# Minibinder design against ribosomal protein bL17

The binder covers a stretch of β-sheet and the adjoining loops and helices on large ribosomal subunit protein bL17, from an unclassified member of the Elusimicrobiota. Basic and hydrophobic side chains lie side by side on this surface.

Target sequence: MGRRQLGVTSSHRRALLRNMATSLFKHERIETTIAKAKELRPYAEKLITHAKKGERFMVRRQIHDKMVFEKLFDVLAPRYAQRPGGYTRILRLAPRLGDNATRGMIMLVS

Starting binder, 63 residues: DDDDDEVYLIAFIPADKPGALRRALYLARNNGGVVERETDANGQPWYVVYRRLTEEELAEEEQ

Folding the sequences together gives this model.
Amino acid sequence: MGRRQLGVTSSHRRALLRNMATSLFKHERIETTIAKAKELRPYAEKLITHAKKGERFMVRRQIHDKMVFEKLFDVLAPRYAQRPGGYTRILRLAPRLGDNATRGMIMLVS
Amino acid sequence: DDDDDEVYLIAFIPADKPGALRRALYLARNNGGVVERETDANGQPWYVVYRRLTEEELAEEEQ
């Protein structure tokens, strides 16, 4: 039983999630820890669901980057229109010798 | 869905190179995995090669 912890304050945690989600939507894959990826996934998938429903206000409060905001509605929402959920995949990366951090990646699925 | 969502990455291979699919399939077969074709944010195609986690790997995650 281990609880995932970001190692930052609550306000930094919220900012980290928003920044990671913005990066995920922009680059469509990002490298992070497995713990952070698992925390990010429900947050990011909820934003995609809001975008699919046309709920611009809900997304605007979280995504301030104009290009990423418009991408969510113009590109990502149509991409996942026929998928009920599961828009992301978490990939465990090979461990490195002497590295105790569990490396991971989260990506958008096609 | 729940069983499901964490996999072990073997490789990302640019799909527009000659022989890319053959190489991706070789890696998948040798590692007991699968190949998926994905498009990156710049519109470039990629083969993503990955496999399911082993029982030992899943047990390590819970420590």
């Amino acid at each position: 039983m281990g609880r995932r912890q970001l190692g930052v304050t609550s306000s930094h945690r919220r900012a980290l999630l928003r920044n990671m989600a913005t990066s995920l939507f922009k680059h469509e894959r990002i490298e992070t820890t497995i713990a952070k990826a698992k925390e990010l996934r429900p947050y990011a998938e909820k934003l995609i669901t809001h975008a699919k429903k046309g709920e611009r206000f809900m997304v605007r409060r979280q995504i301030h980057d104009k290009m990423v905001f418009e991408k969510l509605f113009d590109v990502l929402a149509p991409r996942y229109a026929q998928r009920p959920g599961g828009y992301t995949r978490i990939l465990r990366l090979a461990p490195r010798l002497g590295d105790n951090a569990t490396r991971g990646m989260i990506m958008l699925v096609s | 869905d729940d069983d499901d969502d964490e996999v072990y990455l073997i490789a990302f291979i640019p799909a527009d190179k000659p022989g890319a699919l053959r190489r991706a399939l070789y890696l998948a077969r040798n590692n007991g995995g699968v190949v998926e074709r994905e498009t990156d944010a710049n519109g470039q195609p990629w083969y993503v090669v990955y496999r399911r986690l082993t029982e030992e790997e899943l047990a390590e995650e819970e420590q």

All structures and changes in binding described here come from computation, not from measurement. Each trial mutates the parent, meaning the best binder so far, and is compared with it.

## 1. E36Y

Glu36, in the binder's second strand, forms a salt bridge with target Arg89. With tyrosine there, predicted binding is reduced, and the parent stays. The variant cannot be placed reliably on the target, but the lost charge pair is a likely cause.

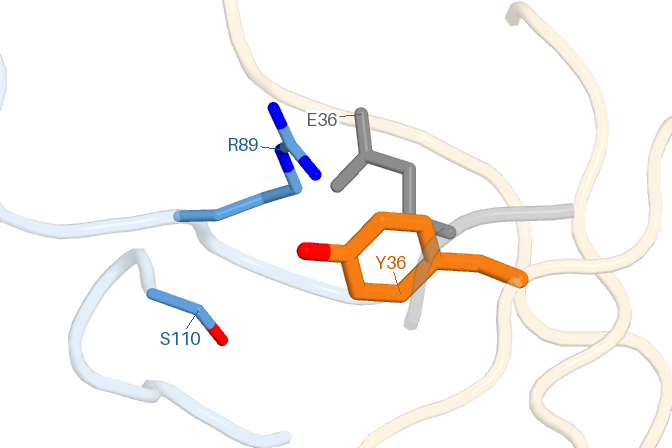
E36Y near target Arg89 and Ser110, with the old side chain in gray, the new one in orange and target residues in blue. Each close-up shows one of several predicted models, with close polar atoms joined by dashes; the text counts only contacts that most of the models share.

## 2. F12Q

Phe12, in the binder's first strand, rests against target Arg29, Met105 and Met107. The predicted effect of glutamine is negative, and it is dropped. No dependable complex emerges; a polar amide is probably a poor partner for the methionines.

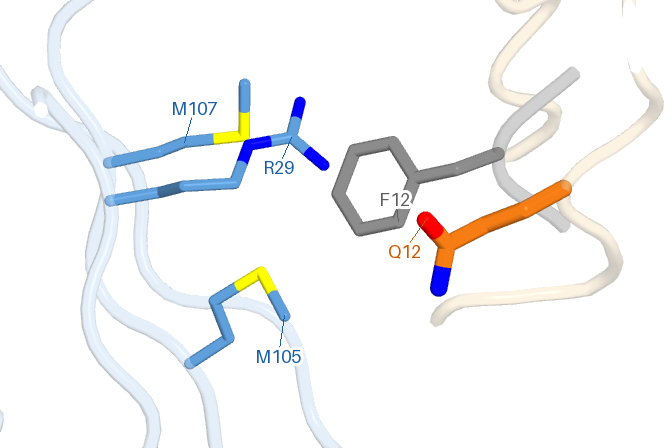
F12Q with target Arg29, Met105 and Met107.

## 3. D4N, D5E and E61W

Binder loop residue Asp4 has no lasting target contact, while Asp5 pairs with target Arg41 and makes a backbone hydrogen bond with Ile90. Glu61, in the binder's second helix, forms salt bridges with target Lys38 and Arg92.

Together the mutations are expected to reduce affinity, and none is kept. The binding mode is uncertain. Removing acidic groups near a basic surface may hurt, but no single mutation can be blamed.

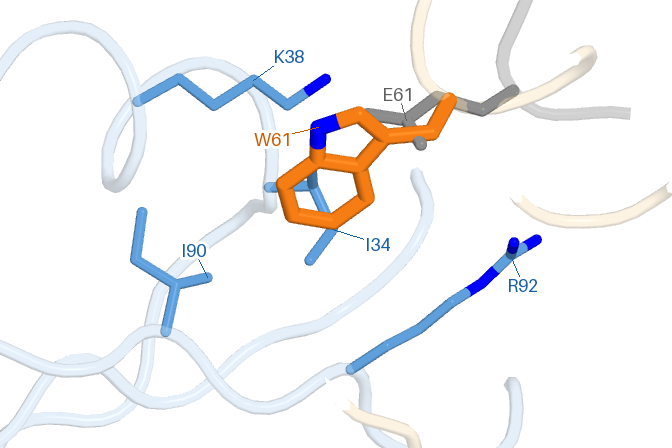
E61W with target Ile34, Lys38, Ile90 and Arg92.

## 4. E38F

Glu38, in the binder's second strand, touches target Met107 and Val109 and hydrogen bonds to Ser110. Predicted binding is greatly improved by phenylalanine, and this variant becomes the parent.

The ring lies against target Glu28, Arg29 and Met107. Binder Tyr50 also gains contact with target Leu91, while binder Ala41 loses contact with target Glu28. The gain could come from the new packing, or from removing a negative charge near that glutamate and the hydrophobic Met107.

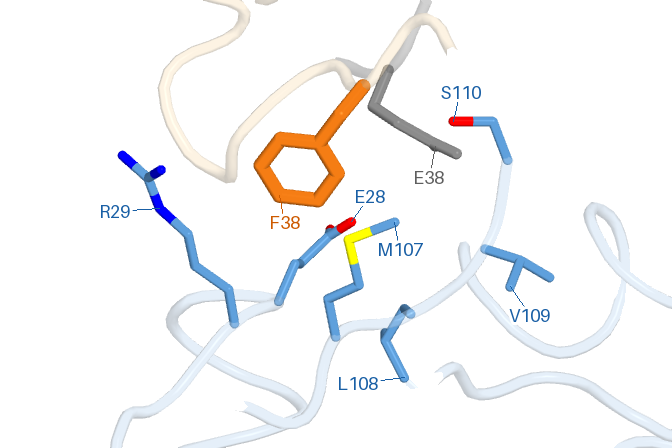
E38F with target Glu28, Arg29, Met107, Val109 and Ser110.

## 5. V7L, A41D and W46E

Binder Val7 sits against target Arg89 and Leu91, and its backbone pairs with Ile90 and Arg92. Binder Ala41, in a loop, touches target His27, and Trp46, in the binder's third strand, only grazes target Arg29.

The predicted effect is strongly negative, so the parent is retained. With no trustworthy pose, the cause is open: leucine might crowd the paired strands, or either new charge might be poorly accommodated.

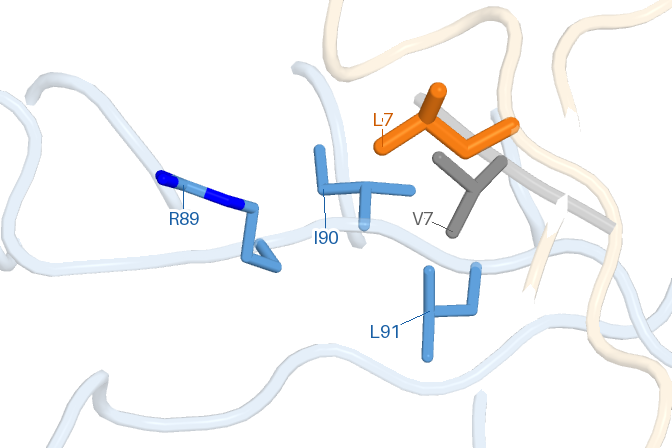
V7L with target Arg89, Ile90 and Leu91.

## 6. E6Y, E57V and E61K

Binder Glu6 and Glu61 both form salt bridges with target Lys38 and Arg92. The backbone of Glu57, in the binder's second helix, hydrogen bonds to the same arginine.

This set is expected to reduce affinity sharply and is discarded. The complex is not modelled with confidence. Stripping out acids and adding a lysine plausibly makes the binder a poor match for this basic patch.

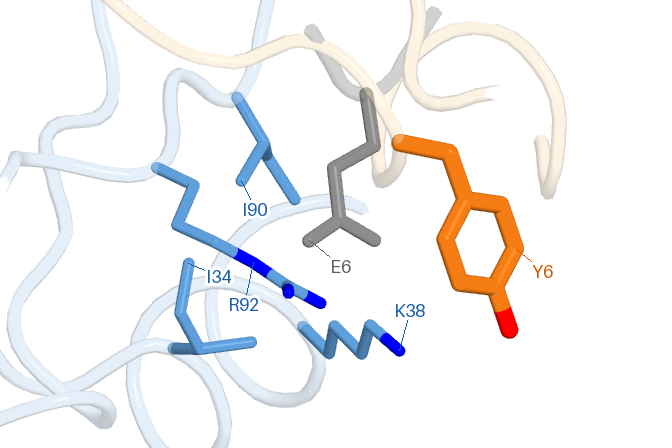
E6Y, overlaid on the parent's pose, with target Ile34, Lys38, Ile90 and Arg92.

## 7. E6W, V7Y and L9R

All three positions lie in the binder's first strand. Glu6 pairs with target Lys38 and Arg92, Val7 touches target Arg89 and Leu91, and Leu9 nestles against target Leu91 and Leu93. Binder Val7 and Leu9 also make backbone bonds to the target strand.

Predicted binding is greatly reduced, and the parent stands. No clear pose is found. Bulky rings and a charge facing leucines could each disrupt the strand pairing.

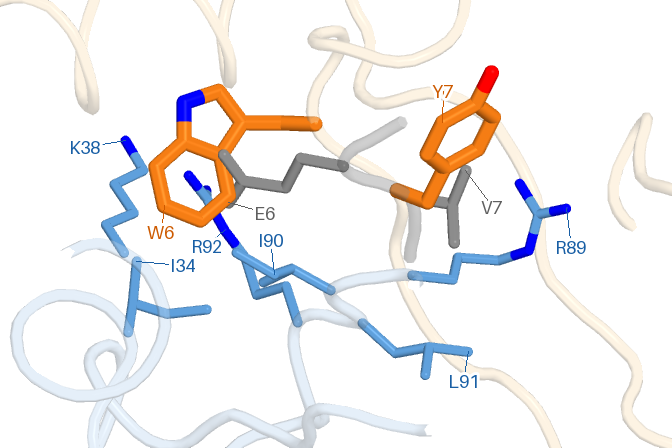
V7Y and E6W, overlaid on the parent's pose, with target Lys38 and Arg89 through Arg92.

## 8. W46E

Binder Trp46, with its marginal contact to target Arg29, now changes alone. The predicted effect is strongly negative, and the mutation is rejected.

The variant has no reliable placement, and so slight a contact does not explain the loss. Tryptophan may instead support the binder's own fold. This mutation could account for trial 5 by itself, leaving V7L and A41D unjudged.

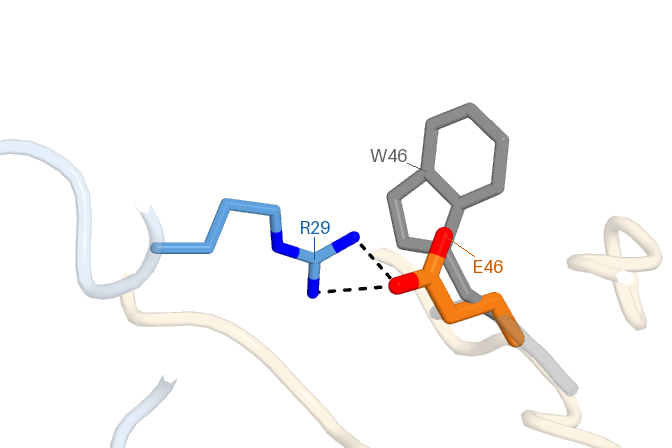
W46E with target Arg29.

## 9. D4E

Asp4, near the binder's N-terminus, makes no persistent contact with the target. Predicted binding is essentially unchanged with glutamate, so the parent stays. The longer side chain keeps the charge and just brushes target Arg41, apparently too little to matter.

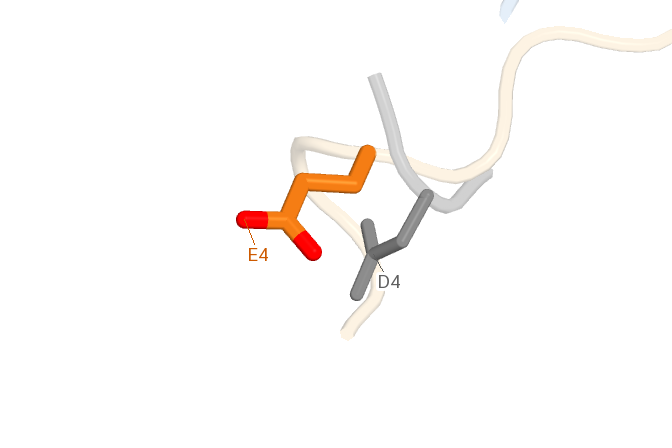
D4E, with no target residue close enough to be drawn.

## 10. L9I

Binder Leu9 contacts target Leu91 and Leu93 and shares a backbone hydrogen bond with Arg92. Isoleucine is expected to reduce affinity greatly and is not adopted.

The model gives no convincing complex. Since the two residues match in size and are both hydrophobic, shape is the likely issue: isoleucine branches closer to the backbone and may not fit against the target's leucines.

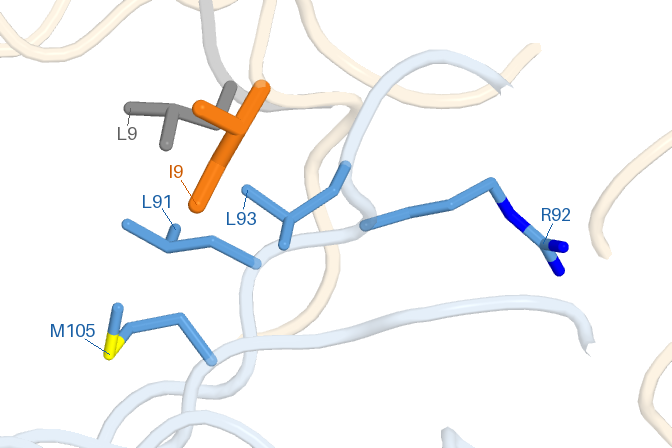
L9I with target Leu91, Arg92, Leu93 and Met105.

## 11. D5N, V7G and F12M

In this parent, binder Asp5 only skims target Arg41, Arg89 and Ile90. Binder Val7 touches target Arg89 and Leu91 while pairing with the Ile90 and Arg92 backbone, and binder Phe12 covers target Arg29, Met105 and Met107.

Predicted binding is improved, and all three mutations enter the parent.

Binder Asn5 makes a backbone bond with target Ile90, and Gly7 preserves the strand pairing without a side chain. Binder Met12 holds on to target Arg29 and Met105, offering hydrophobic surface that glutamine lacks. The backbone of binder Asp4 now bonds to target Arg89, and binder Glu6 switches from target Lys38 and Arg92 to Arg41. The strand may be settling into a better fit, though the credit cannot be divided among the mutations.

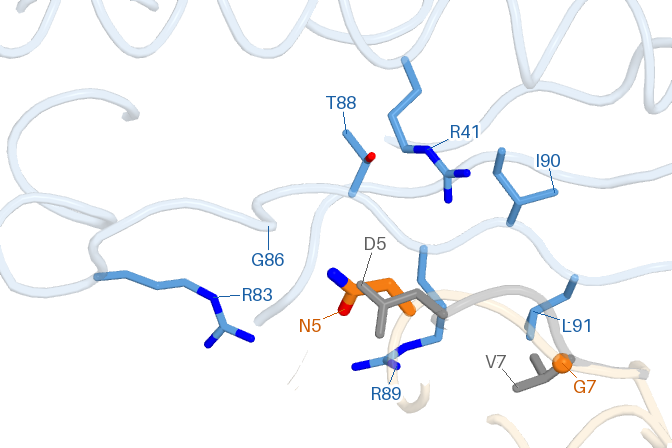
V7G and D5N with target Arg41, Thr88, Arg89, Ile90 and Leu91.

## 12. L9Q

Binder Leu9 still lies against target Leu91 and Leu93, with its backbone bonded to Arg92. Glutamine has a negative predicted effect, so leucine remains.

Gln9 keeps those contacts and adds a hydrogen bond to target Arg29, but binder Met12 loses touch with target Met105. The new bond probably does not repay putting an amide in a hydrophobic spot. The penalty is milder than isoleucine's on the earlier parent, which fits a dislike of branching near the backbone.

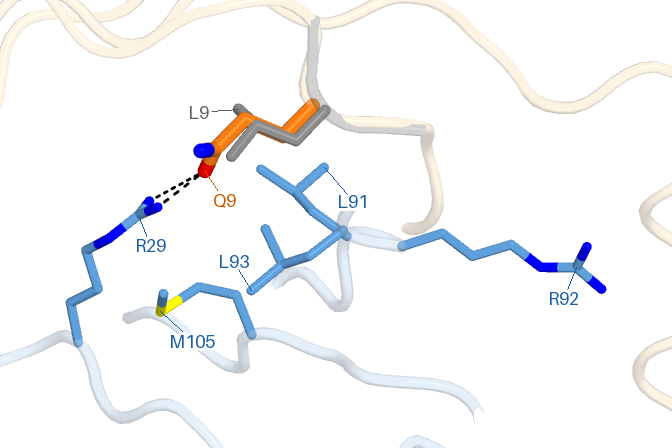
L9Q with target Arg29, Leu91, Arg92, Leu93 and Met105.

## 13. F38S

Binder Phe38 leans on target Glu28, Arg29 and Met107. With serine, predicted binding is about the same, and the parent keeps phenylalanine.

Ser38 makes only faint contact with target Arg29, Met107 and Ser110. The ring therefore seems dispensable in this parent, suggesting that the gain in trial 4 owes more to removing glutamate than to aromatic packing.

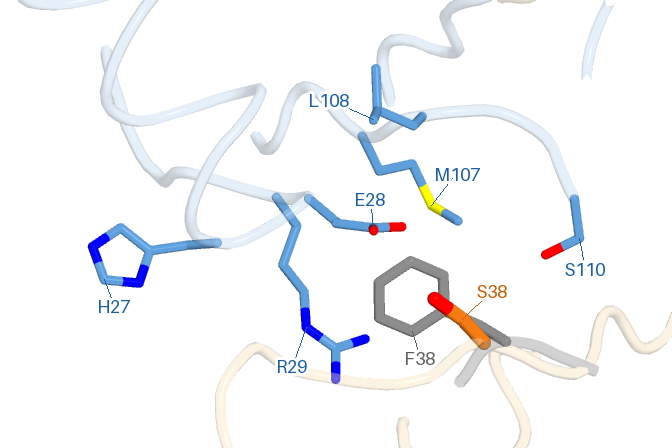
F38S with target Glu28, Arg29, Met107 and Ser110.

## 14. L9W, E57W and E61Y

Binder Leu9 contacts target Leu91 and Leu93. On the binder's second helix, the Glu57 backbone bonds to target Arg92, and Glu61 pairs with target Lys38 and Arg92.

The three aromatics are expected to reduce affinity severely, and none is carried forward. The pose is unresolved. Tryptophan may be too large for position 9, but the helix mutations could also contribute.

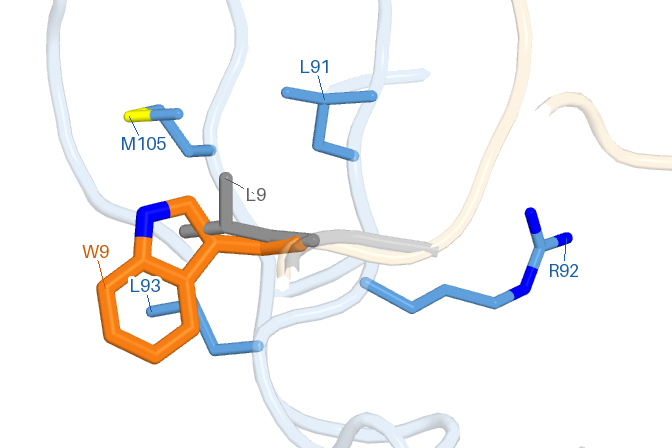
L9W with target Leu91, Arg92, Leu93 and Met105.

## 15. E57F

Binder Glu57 reaches target Arg92 through a backbone hydrogen bond. Predicted binding is reduced with phenylalanine, and the parent is kept.

Phe57 has no stable target contact. Binder Leu53 also loses its contact with target Arg92, and binder Glu61 its salt bridge with target Lys38. The mutation probably shifts the helix, with effects beyond its own position.

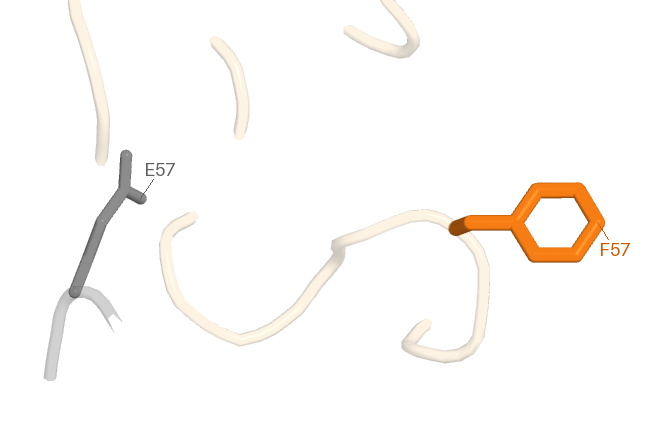
E57F, with the old binder overlaid on the new pose and no target residue close enough to be drawn.

## 16. E61Q

Binder Glu61 lies against target Lys38 and Arg92 and forms salt bridges with both. The predicted effect of glutamine is neutral, so glutamate stays.

Gln61 still touches target Lys38 and hydrogen bonds to Arg92. A polar side chain of the same length appears sufficient, so lost charge at this position alone is unlikely to explain trials 3, 6 and 14.

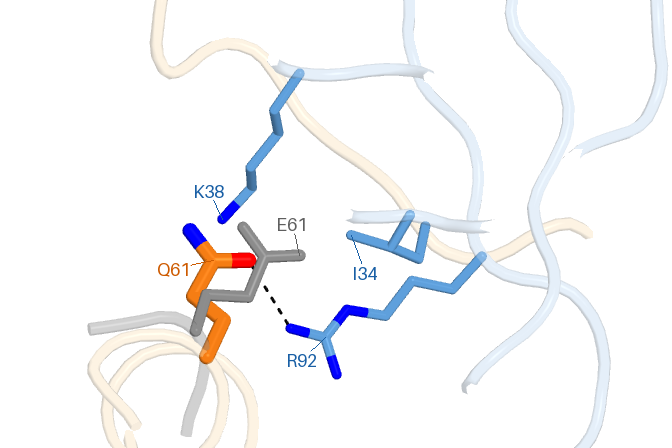
E61Q with target Ile34, Lys38 and Arg92.

## 17. E6D

Binder Glu6 now rests against target Arg41 in a salt bridge. Shortening it to aspartate leaves predicted binding practically unchanged, and the mutation is not kept.

Asp6 retains the salt bridge and touches target Ile90. Binder Asn5 trades its backbone bond with target Ile90 for bonds to Thr88 and Arg89, while binder Asp4 releases target Arg89. These exchanges seem to cancel out.

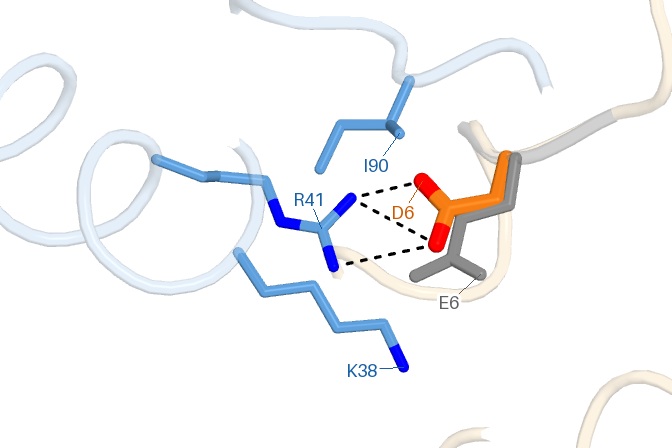
E6D with target Lys38, Arg41 and Ile90.

## 18. Y8Q, E36Y and F38K

Tyr8, in the binder's first strand, lies over target Arg92 and Ala94. Binder Glu36 pairs with target Arg89, and binder Phe38 contacts target Glu28, Arg29 and Met107.

Predicted binding is much reduced, and the parent carries on. No pose can be trusted. E36Y is unfavorable by itself in trial 1 and probably contributes here; losing the Tyr8 ring or placing lysine near target Arg29 may add to the cost.

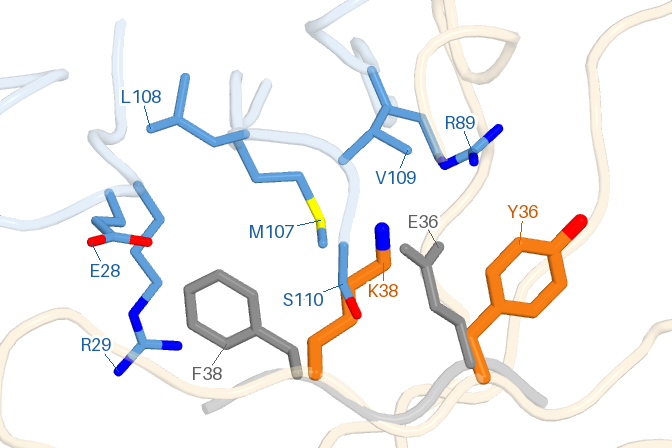
F38K and E36Y, overlaid on the parent's pose, with target Glu28, Arg29, Arg89 and Met107.

## 19. A41G

Binder loop residue Ala41 makes only glancing contact with target Lys26 and His27. Glycine is expected to enhance affinity, and the mutation is carried forward.

Gly41 forms a backbone-to-backbone hydrogen bond with target His27, and binder Asn5 gains a bond to the backbone of target Thr88. Losing the methyl group probably lets the loop approach more closely or adopt a shape that alanine disfavors.

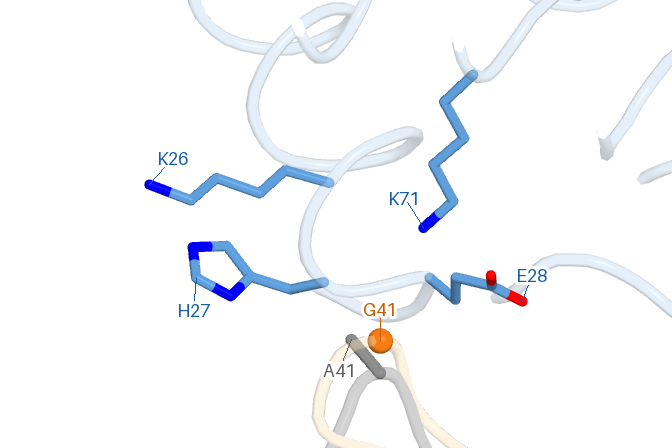
A41G with target Lys26, His27, Glu28 and Lys71.

## The final design

The best design overall comes from trial 19 and carries D5N, V7G, F12M, E38F and A41G. Its predicted binding is greatly improved over the start, and its interface is modelled with confidence.

Final sequence: DDDDNEGYLIAMIPADKPGALRRALYLARNNGGVVERFTDGNGQPWYVVYRRLTEEELAEEEQ

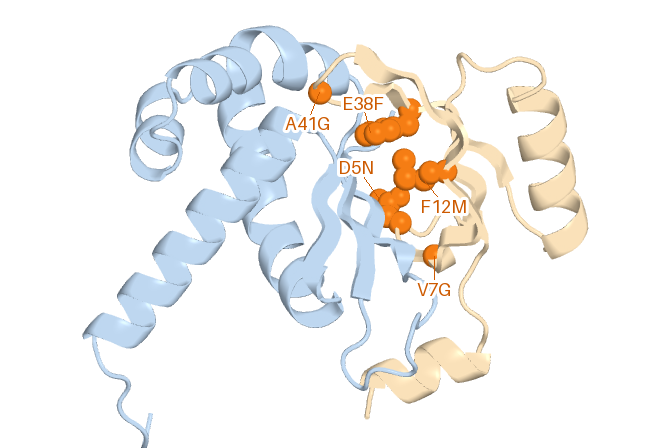
The whole final complex, with the target in pale blue, the binder in pale orange and side chains that differ from the start as orange spheres.

## What this target wants from a binder

The predictions favor a strand that pairs with the target backbone at Ile90 and Arg92, through binder positions 5, 7 and 9. Asparagine at 5 and glycine at 7 suit this arrangement, though they are tested only together with Met12. Position 9 prefers leucine against target Leu91 and Leu93, and position 12 suits a hydrophobic side chain beside target Met105.

Around this core, acidic and polar binder residues meet the target's basic groups. Glu36 pairs with target Arg89, either acid at position 6 serves target Arg41, and glutamate or glutamine at 61 serves target Lys38 and Arg92. Near target His27 and Glu28, the predictions favor an uncharged residue at binder position 38, large or small, and glycine at 41.

They weigh against isoleucine or glutamine at binder position 9, glutamine at 12, tyrosine at 36, glutamate at 38 or 46, and phenylalanine at 57. Trp46 and Glu57 are worth preserving even though their side chains make little direct contact with the target.